# Side-chain requirements of a nanobody designed against UPF0235 protein E3J72_14100

The target is the UPF0235 protein E3J72_14100 of a Planctomycetota bacterium, possibly represented here by a single domain.

Target sequence: MLEIRDSGRGIIIPVRATPGARRNAVLGLHGGRLKISVCAAPEGGKANKAVAGVLAKALRVRRSQVKLVTGETNRNKTFRVTGLTRDEIEARLNSL

The binder is a nanobody of 112 residues. Both chains are numbered sequentially, without antibody numbering conventions.

Starting binder: EVQLVESGGGLVQAGGSLRLSCVASGITINIFQNAWYRQPPGNERDWVATINLFGEKYADSVKGRFTVSRDNAKNTLYLQMNSLEPEDTATYYCWDKRRNIWGQGTLVTVSS

Predicted complex (target, then binder):
Amino acid sequence: MLEIRDSGRGIIIPVRATPGARRNAVLGLHGGRLKISVCAAPEGGKANKAVAGVLAKALRVRRSQVKLVTGETNRNKTFRVTGLTRDEIEARLNSL
Amino acid sequence: EVQLVESGGGLVQAGGSLRLSCVASGITINIFQNAWYRQPPGNERDWVATINLFGEKYADSVKGRFTVSRDNAKNTLYLQMNSLEPEDTATYYCWDKRRNIWGQGTLVTVSS
Repeated sequence: MLEIRDSGRGIIIPVRATPGARRNAVLGLHGGRLKISVCAAPEGGKANKAVAGVLAKALRVRRSQVKLVTGETNRNKTFRVTGLTRDEIEARLNSL
Repeated sequence: EVQLVESGGGLVQAGGSLRLSCVASGITINIFQNAWYRQPPGNERDWVATINLFGEKYADSVKGRFTVSRDNAKNTLYLQMNSLEPEDTATYYCWDKRRNIWGQGTLVTVSS
């Protein structure tokens, strides 16, 4: 299952990123993480920005509401999402 | 070319068990919102079970007897069916919500 947590400062979403892919998309699950592909290359933080964008679009929130917390240089990343409850995040991700 | 292929159906006596599999093939696809449906002979397709990113849900008629699960690494959805009854006789289909695709079905016949 996707293992999201309430940090008190937002909802933490674990992500498995695949940079250099053929499309930007939410692909499913990988080991309790939301699997996200992006076309962007891994260098210079481009993939991180693209992953945040895919996540924001999937949740229908602004980009400013999605922040990288851990995994700047690791495929296993966490993002904090503000402005939604846990239940709202679950509903929006289940609607994909 | 993207396909869902069910297997594991067959003839079983009442009280018996079967495990159905649904394998996604044709492309690399990660299954994260999926369901099992069944169509009894001469009837409409009925919902059986759903597995999504956060949990599982079951139709009342199968609660406690059926278990849905998945292996994301193998792109495979499972339905473990225990304590089968003749009313469980149906063609069983798996469904991928994201792509709105169905498998071809696997027939389960439960004899009394």

The site on the target brings together its N-terminal loop (M1, L2, I4), a strand (V26 to L29), and a helix (E90, L93, N94, S95) that ends just before the terminal L96. However plausible they seem, all structures and binding effects described here are computed, not measured. Each round modifies the current lead, the best design up to that point, and is compared with it.

## 1. Round one: R98L

Following R98L, the binder is predicted to bind more weakly. In the starting design, R98 of CDR3 hydrogen-bonds to the backbone of target V26 and rests against L96. Leucine is shorter and has no side-chain donor, which may explain why the variant cannot be placed reliably on the target.

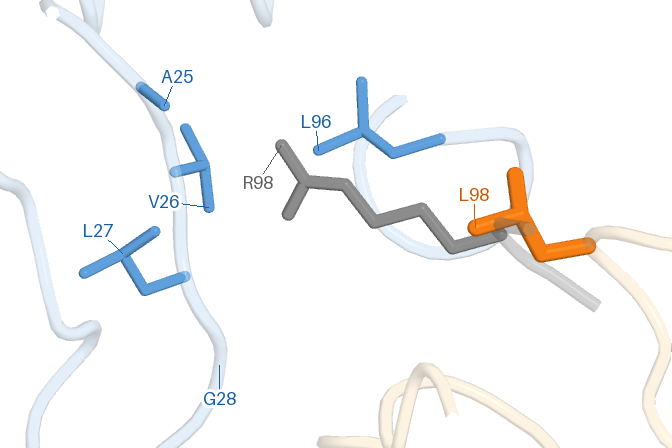
R98L near target V26, L27 and L96, with the old side chain gray, the new one orange and target residues blue. These views use one predicted model apiece and draw its polar contacts as dashes; the description keeps to bonds found in a majority of the models.

## 2. Round two: L53I and F54K

When L53I and F54K are introduced into CDR2, predicted binding weakens. Binder L53 lies against target L29 and L93, while its backbone hydrogen-bonds to the L2 backbone and to N94. Its neighbour F54 contacts target L2, I4, E90, L93 and N94. No dependable binding mode emerges for the variant. A charge plausibly suits this largely hydrophobic patch poorly, although the two substitutions cannot be separated.

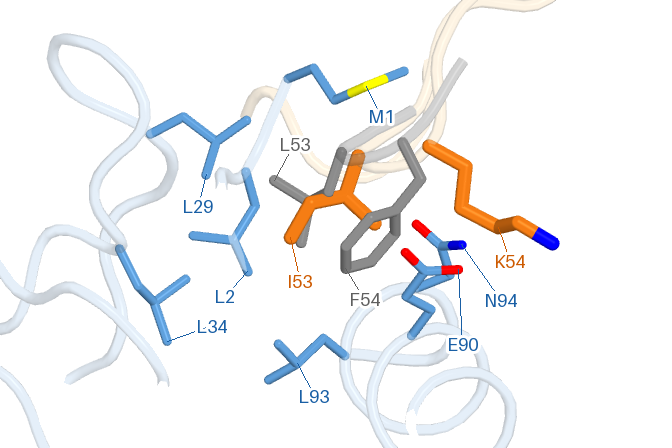
L53I and F54K with target L2, L29, E90, L93 and N94.

## 3. Round three: L53F and R98Y

The computed result for L53F with R98Y is a probable loss of affinity. The variant's position is uncertain, so its contacts cannot be read. Phenylalanine may crowd the space leucine occupies beside target L29 and L93, or tyrosine may fail to replace arginine at V26 and L96.

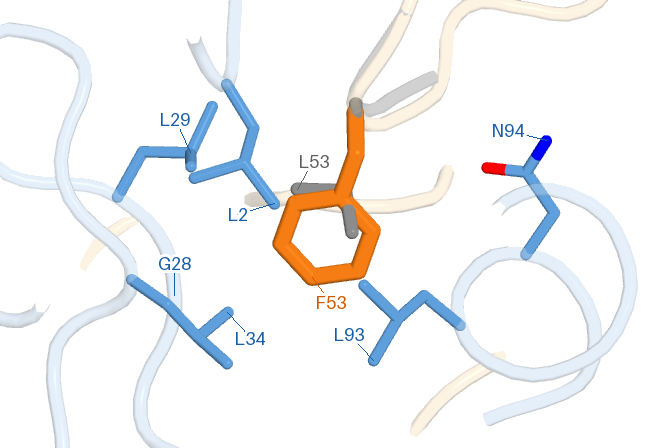
L53F with target L2, L29, L93 and N94.

## 4. Round four: L53K and F54R

With L53K and F54R, modelled binding deteriorates sharply. Two hydrophobic side chains that cover target L2, I4, L29 and L93 become positively charged, and no convincing complex results. The cost of burying these charges probably outweighs any attraction to target E90. The starting design remains the current lead.

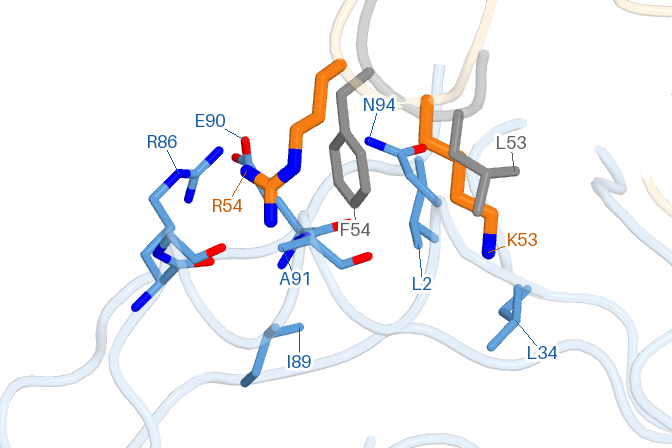
L53K and F54R, laid onto the earlier design's pose, with target L2, E90 and N94.

## 5. Round five: Q33V and G55R

The predicted verdict on Q33V with G55R is improved binding. In CDR1, Q33 hydrogen-bonds to the backbone of target L93, N94 and L96; valine gives up these bonds but stays against N94. In CDR2, G55 only grazes target M1, whereas arginine forms a salt bridge with E90. Binder I51 and E56 also settle against M1. The charge pair is an attractive explanation, but neither substitution is tested alone. Both are carried forward.

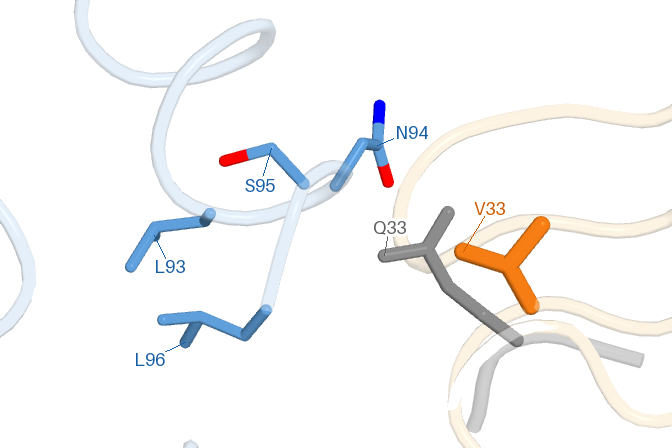
Q33V with target L93, N94, S95 and L96.

## 6. Round six: N30G

Following N30G, the binder is expected to bind about as strongly as before. N30 of CDR1 leans on target L27, while glycine makes a backbone-to-backbone hydrogen bond with that residue. One modest interaction appears to replace another, and the current lead keeps N30.

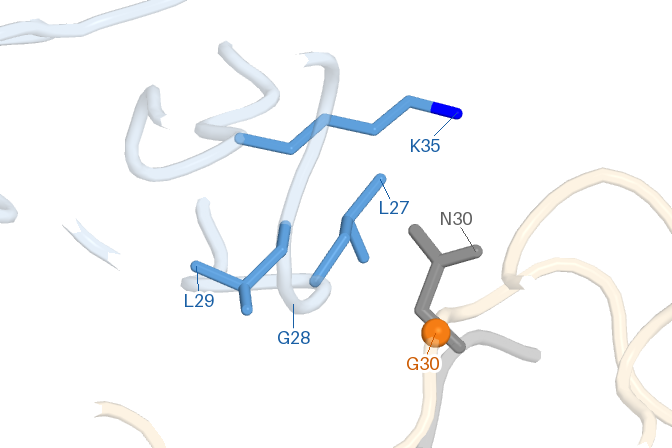
N30G with target L27, G28 and L29.

## 7. Round seven: I31T

When I31T enters the current lead, predicted binding improves. Neither isoleucine nor threonine at this CDR1 position touches the target consistently, so the contacts do not explain the gain. The smaller, more polar threonine is retained.

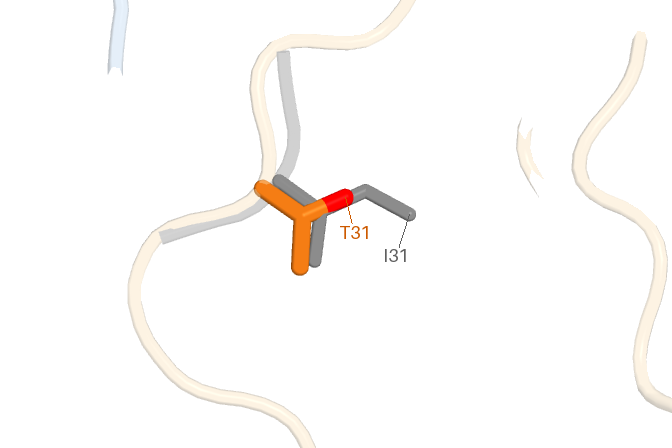
I31T, with no target residue close enough to be drawn.

## 8. Round eight: F54Y

For F54Y, the modelling points to a large loss of affinity. A single hydroxyl is added to the ring that sits among target L2, I4, E90, L93 and N94, and the binder no longer finds a well-defined position. The patch seems to offer little room or compensation for a polar tip.

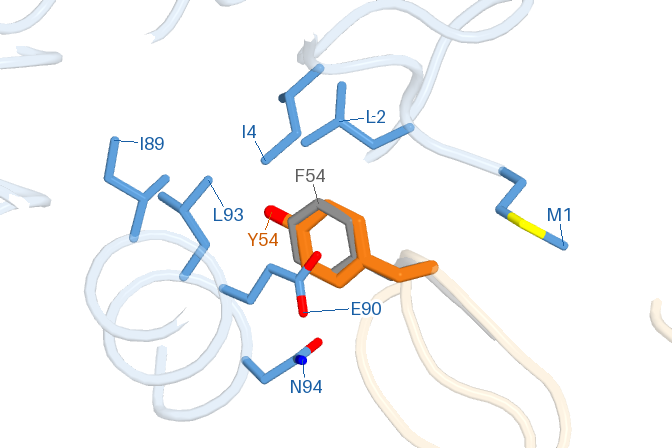
F54Y with target L2, I4, E90, L93 and N94.

## 9. Round nine: R98K and R99N

With R98K and R99N in CDR3, computed binding declines. By this stage R98 rests on target L96 without its earlier bond to V26, and lysine only brushes L96. Position 99 has no persistent contact in either form. The lost packing is the visible difference, suggesting that charge alone does not replace arginine, though R99N may contribute.

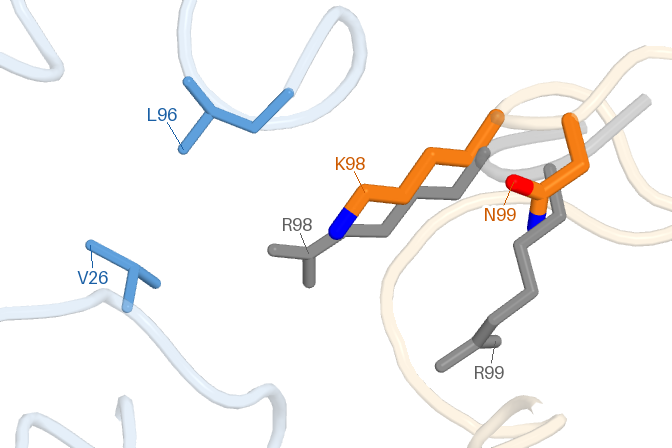
R98K and R99N with target V26 and L96.

## 10. Round ten: N30Y

The modelled verdict on N30Y is stronger binding. Binder N30 now only skims target L27, and tyrosine makes no lasting contact, so its own contacts do not account for the gain. The effect may be indirect, since in the resulting design the adjacent T31 engages the target strand. Y30 joins the current lead.

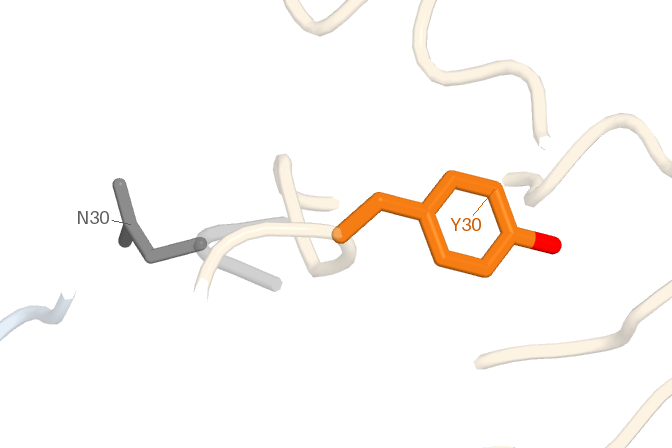
N30Y, with the old binder laid onto the new pose and no target residue close enough to be drawn.

## 11. Round eleven: V33E

Following V33E, the binder is predicted to bind less well. Valine sits against target N94, which glutamate hardly reaches. A negative charge is also likely to be unwelcome near the exposed backbone carbonyls at the end of the helix. V33 stays.

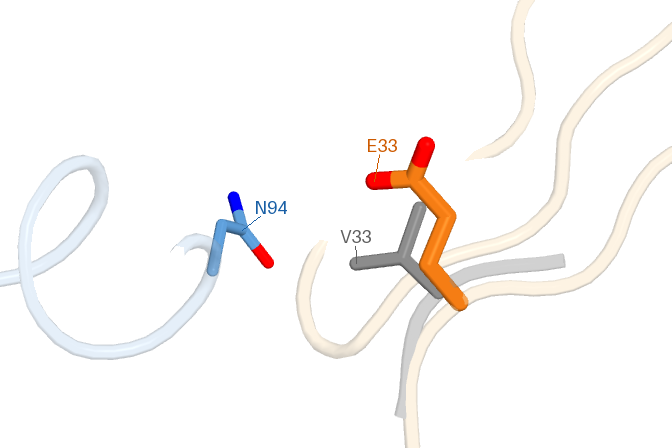
V33E with target N94.

## 12. Round twelve: T31S and R55G

When T31S and R55G are introduced, predicted binding is greatly weakened. Binder T31 hydrogen-bonds to the backbone of target L27, lies against G28 and pairs backbone to backbone with L29. Serine keeps its hydroxyl yet sustains none of these contacts. Glycine at 55 forfeits the salt bridge to E90 and merely grazes M1. Two anchors disappear together, and their shares of the loss are unknown.

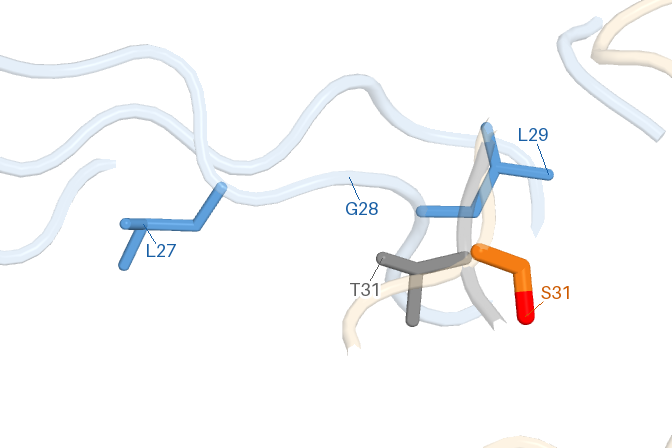
T31S with target L27, G28 and L29.

## 13. Round thirteen: R55A and R98V

The computed assessment of R55A with R98V is a probable large drop in affinity. Alanine cannot pair with target E90 and makes only slight contact with M1, while valine at 98 rests on S95 instead of L96. This is the second steep decline to accompany removal of R55, which supports a role for its salt bridge without isolating it.

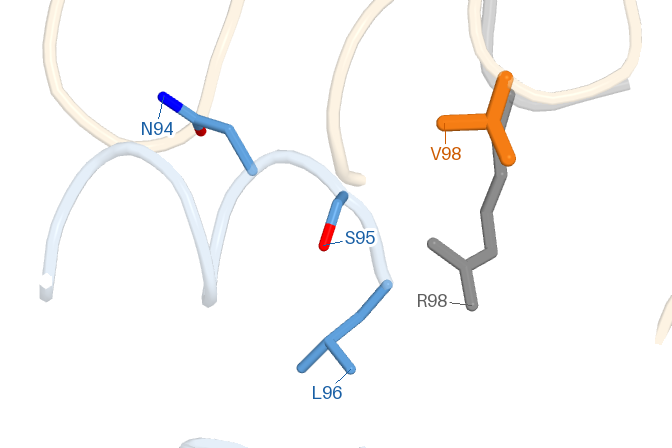
R98V, with the old binder laid onto the new pose, beside target N94, S95 and L96.

## 14. Round fourteen: F32N

With F32N, modelled binding deteriorates markedly. The CDR1 phenylalanine spans target V26, L27, G28 and L96, linking the strand to the C-terminus. Asparagine makes only glancing contact with G28, L93, N94 and L96. A small polar amide apparently cannot replace the ring's broad nonpolar surface.

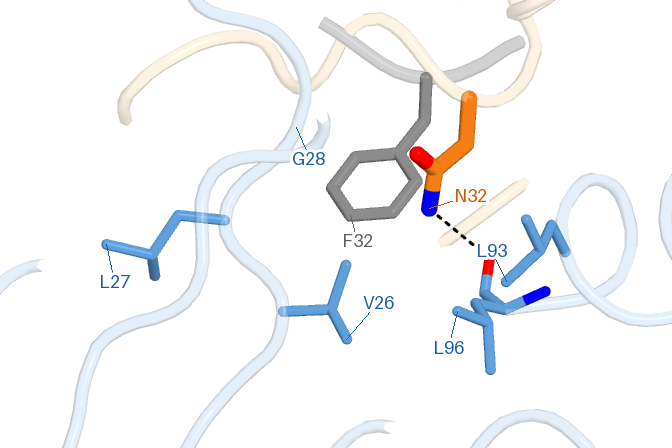
F32N with target V26, L27, G28, L93 and L96.

## 15. Round fifteen: T31H and F32Y

The predicted verdict on T31H with F32Y is weaker binding. Histidine preserves the contact with target G28 and the backbone pairing with L29, but loses the hydrogen bond to L27. Tyrosine leaves the strand, hydrogen-bonds to the backbone of L93 through L96, and lies against N94 and L96. Binder R98 exchanges its contact with L96 for a bond to the V26 backbone. The new hydrogen bonds seem not to repay the lost packing and threonine bond.

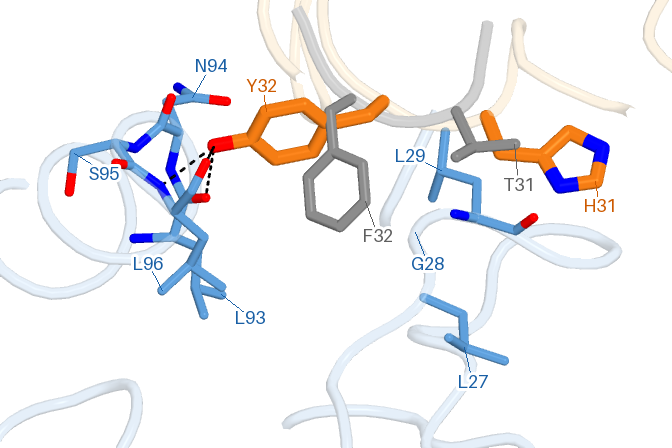
T31H and F32Y with target L27 to L29 and L93 to L96.

## 16. Round sixteen: I51P and K97Y

Following I51P and K97Y, the binder is expected to bind far more weakly. I51 of CDR2 contacts target M1, and K97 of CDR3 lightly touches N94 and S95. The variant has no credible docked arrangement. Proline may distort the backbone leading into L53 and F54, or tyrosine may crowd the helix end.

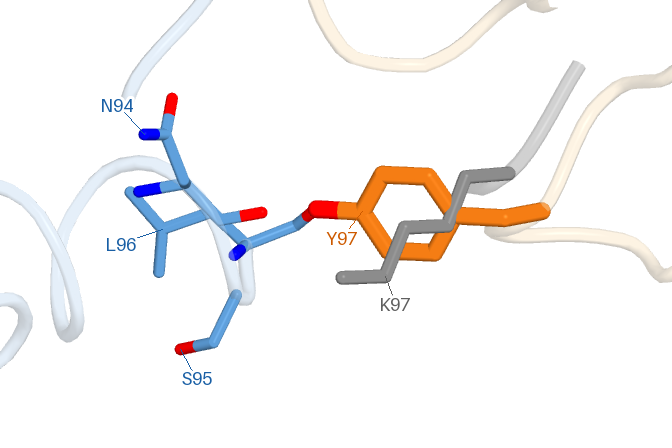
K97Y, laid onto the earlier design's pose, with target N94, S95 and L96.

## 17. Round seventeen: N52W and F54Y

When N52W and F54Y are introduced into CDR2, predicted binding falls steeply. A bulky tryptophan replaces the asparagine beside target N94, the ring next to L2 and I4 again gains a hydroxyl, and the complex becomes ill-defined. F54Y alone has a similar effect, so little can be concluded about N52W.

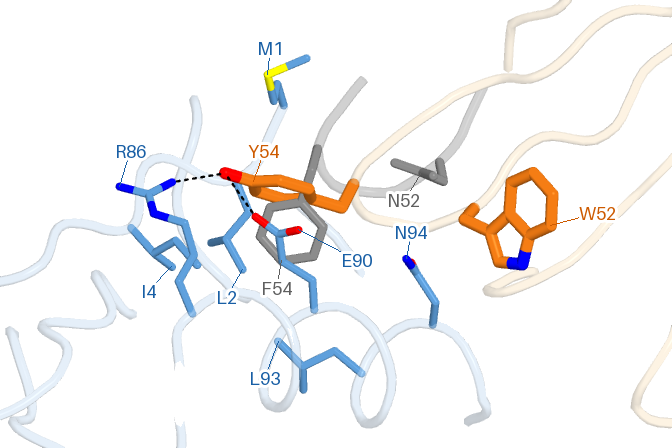
N52W and F54Y with target L2, I4, E90, L93 and N94.

## 18. Round eighteen: F54N

For F54N, the calculations indicate a probable severe loss of affinity. Asparagine is too small and polar to be expected to cover target L2, I4 and L93 as phenylalanine does, and the binder's placement is again unresolved. Together with F54Y, this suggests that the position needs nonpolar bulk. The current lead is unchanged.

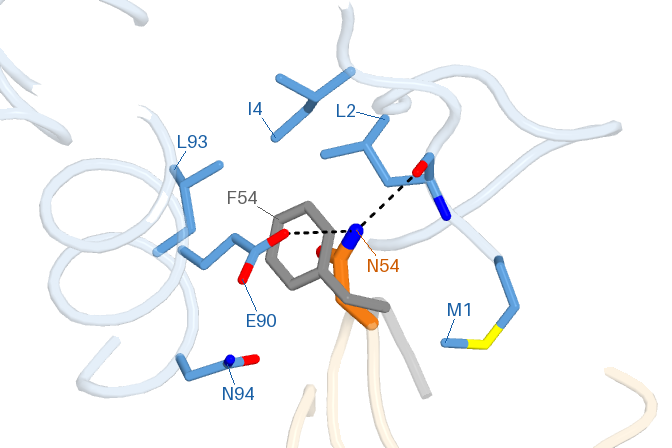
F54N with target L2, I4, E90, L93 and N94.

## What the target asks of a binder

The best design is that of round ten, carrying N30Y, I31T, Q33V and G55R. It is predicted to bind far better than the starting design, and its interface is modelled with confidence.

Final binder: EVQLVESGGGLVQAGGSLRLSCVASGITIYTFVNAWYRQPPGNERDWVATINLFREKYADSVKGRFTVSRDNAKNTLYLQMNSLEPEDTATYYCWDKRRNIWGQGTLVTVSS

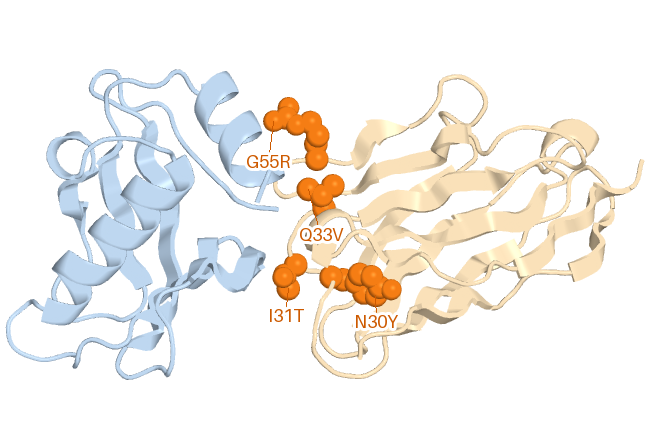
The final complex, with the target pale blue, the binder pale orange and side chains that differ from the start as orange spheres.

The predictions favor two unmodified phenyl rings: binder F54 against target L2, I4 and L93, and F32 across V26 to G28 and L96. Beside F54, L53 supplies aliphatic packing and backbone hydrogen bonds, although it is only ever varied in combination. Around this core, they favor threonine at 31 to bond with the strand, a compact nonpolar valine at 33 against N94, arginine at 55 to pair with E90, and arginine at 98 over L96. Binder N52 on N94, and I51 and E56 on M1, complete the interface. Tyrosine at 30 helps without a steady contact of its own.

The predictions argue against polar or charged side chains in the hydrophobic core, even the hydroxyl of tyrosine at 54. They also disfavor an acid at 33 and variants that give up either interface arginine. At this site, additional hydrogen bonds are not expected to compensate reliably for lost nonpolar packing.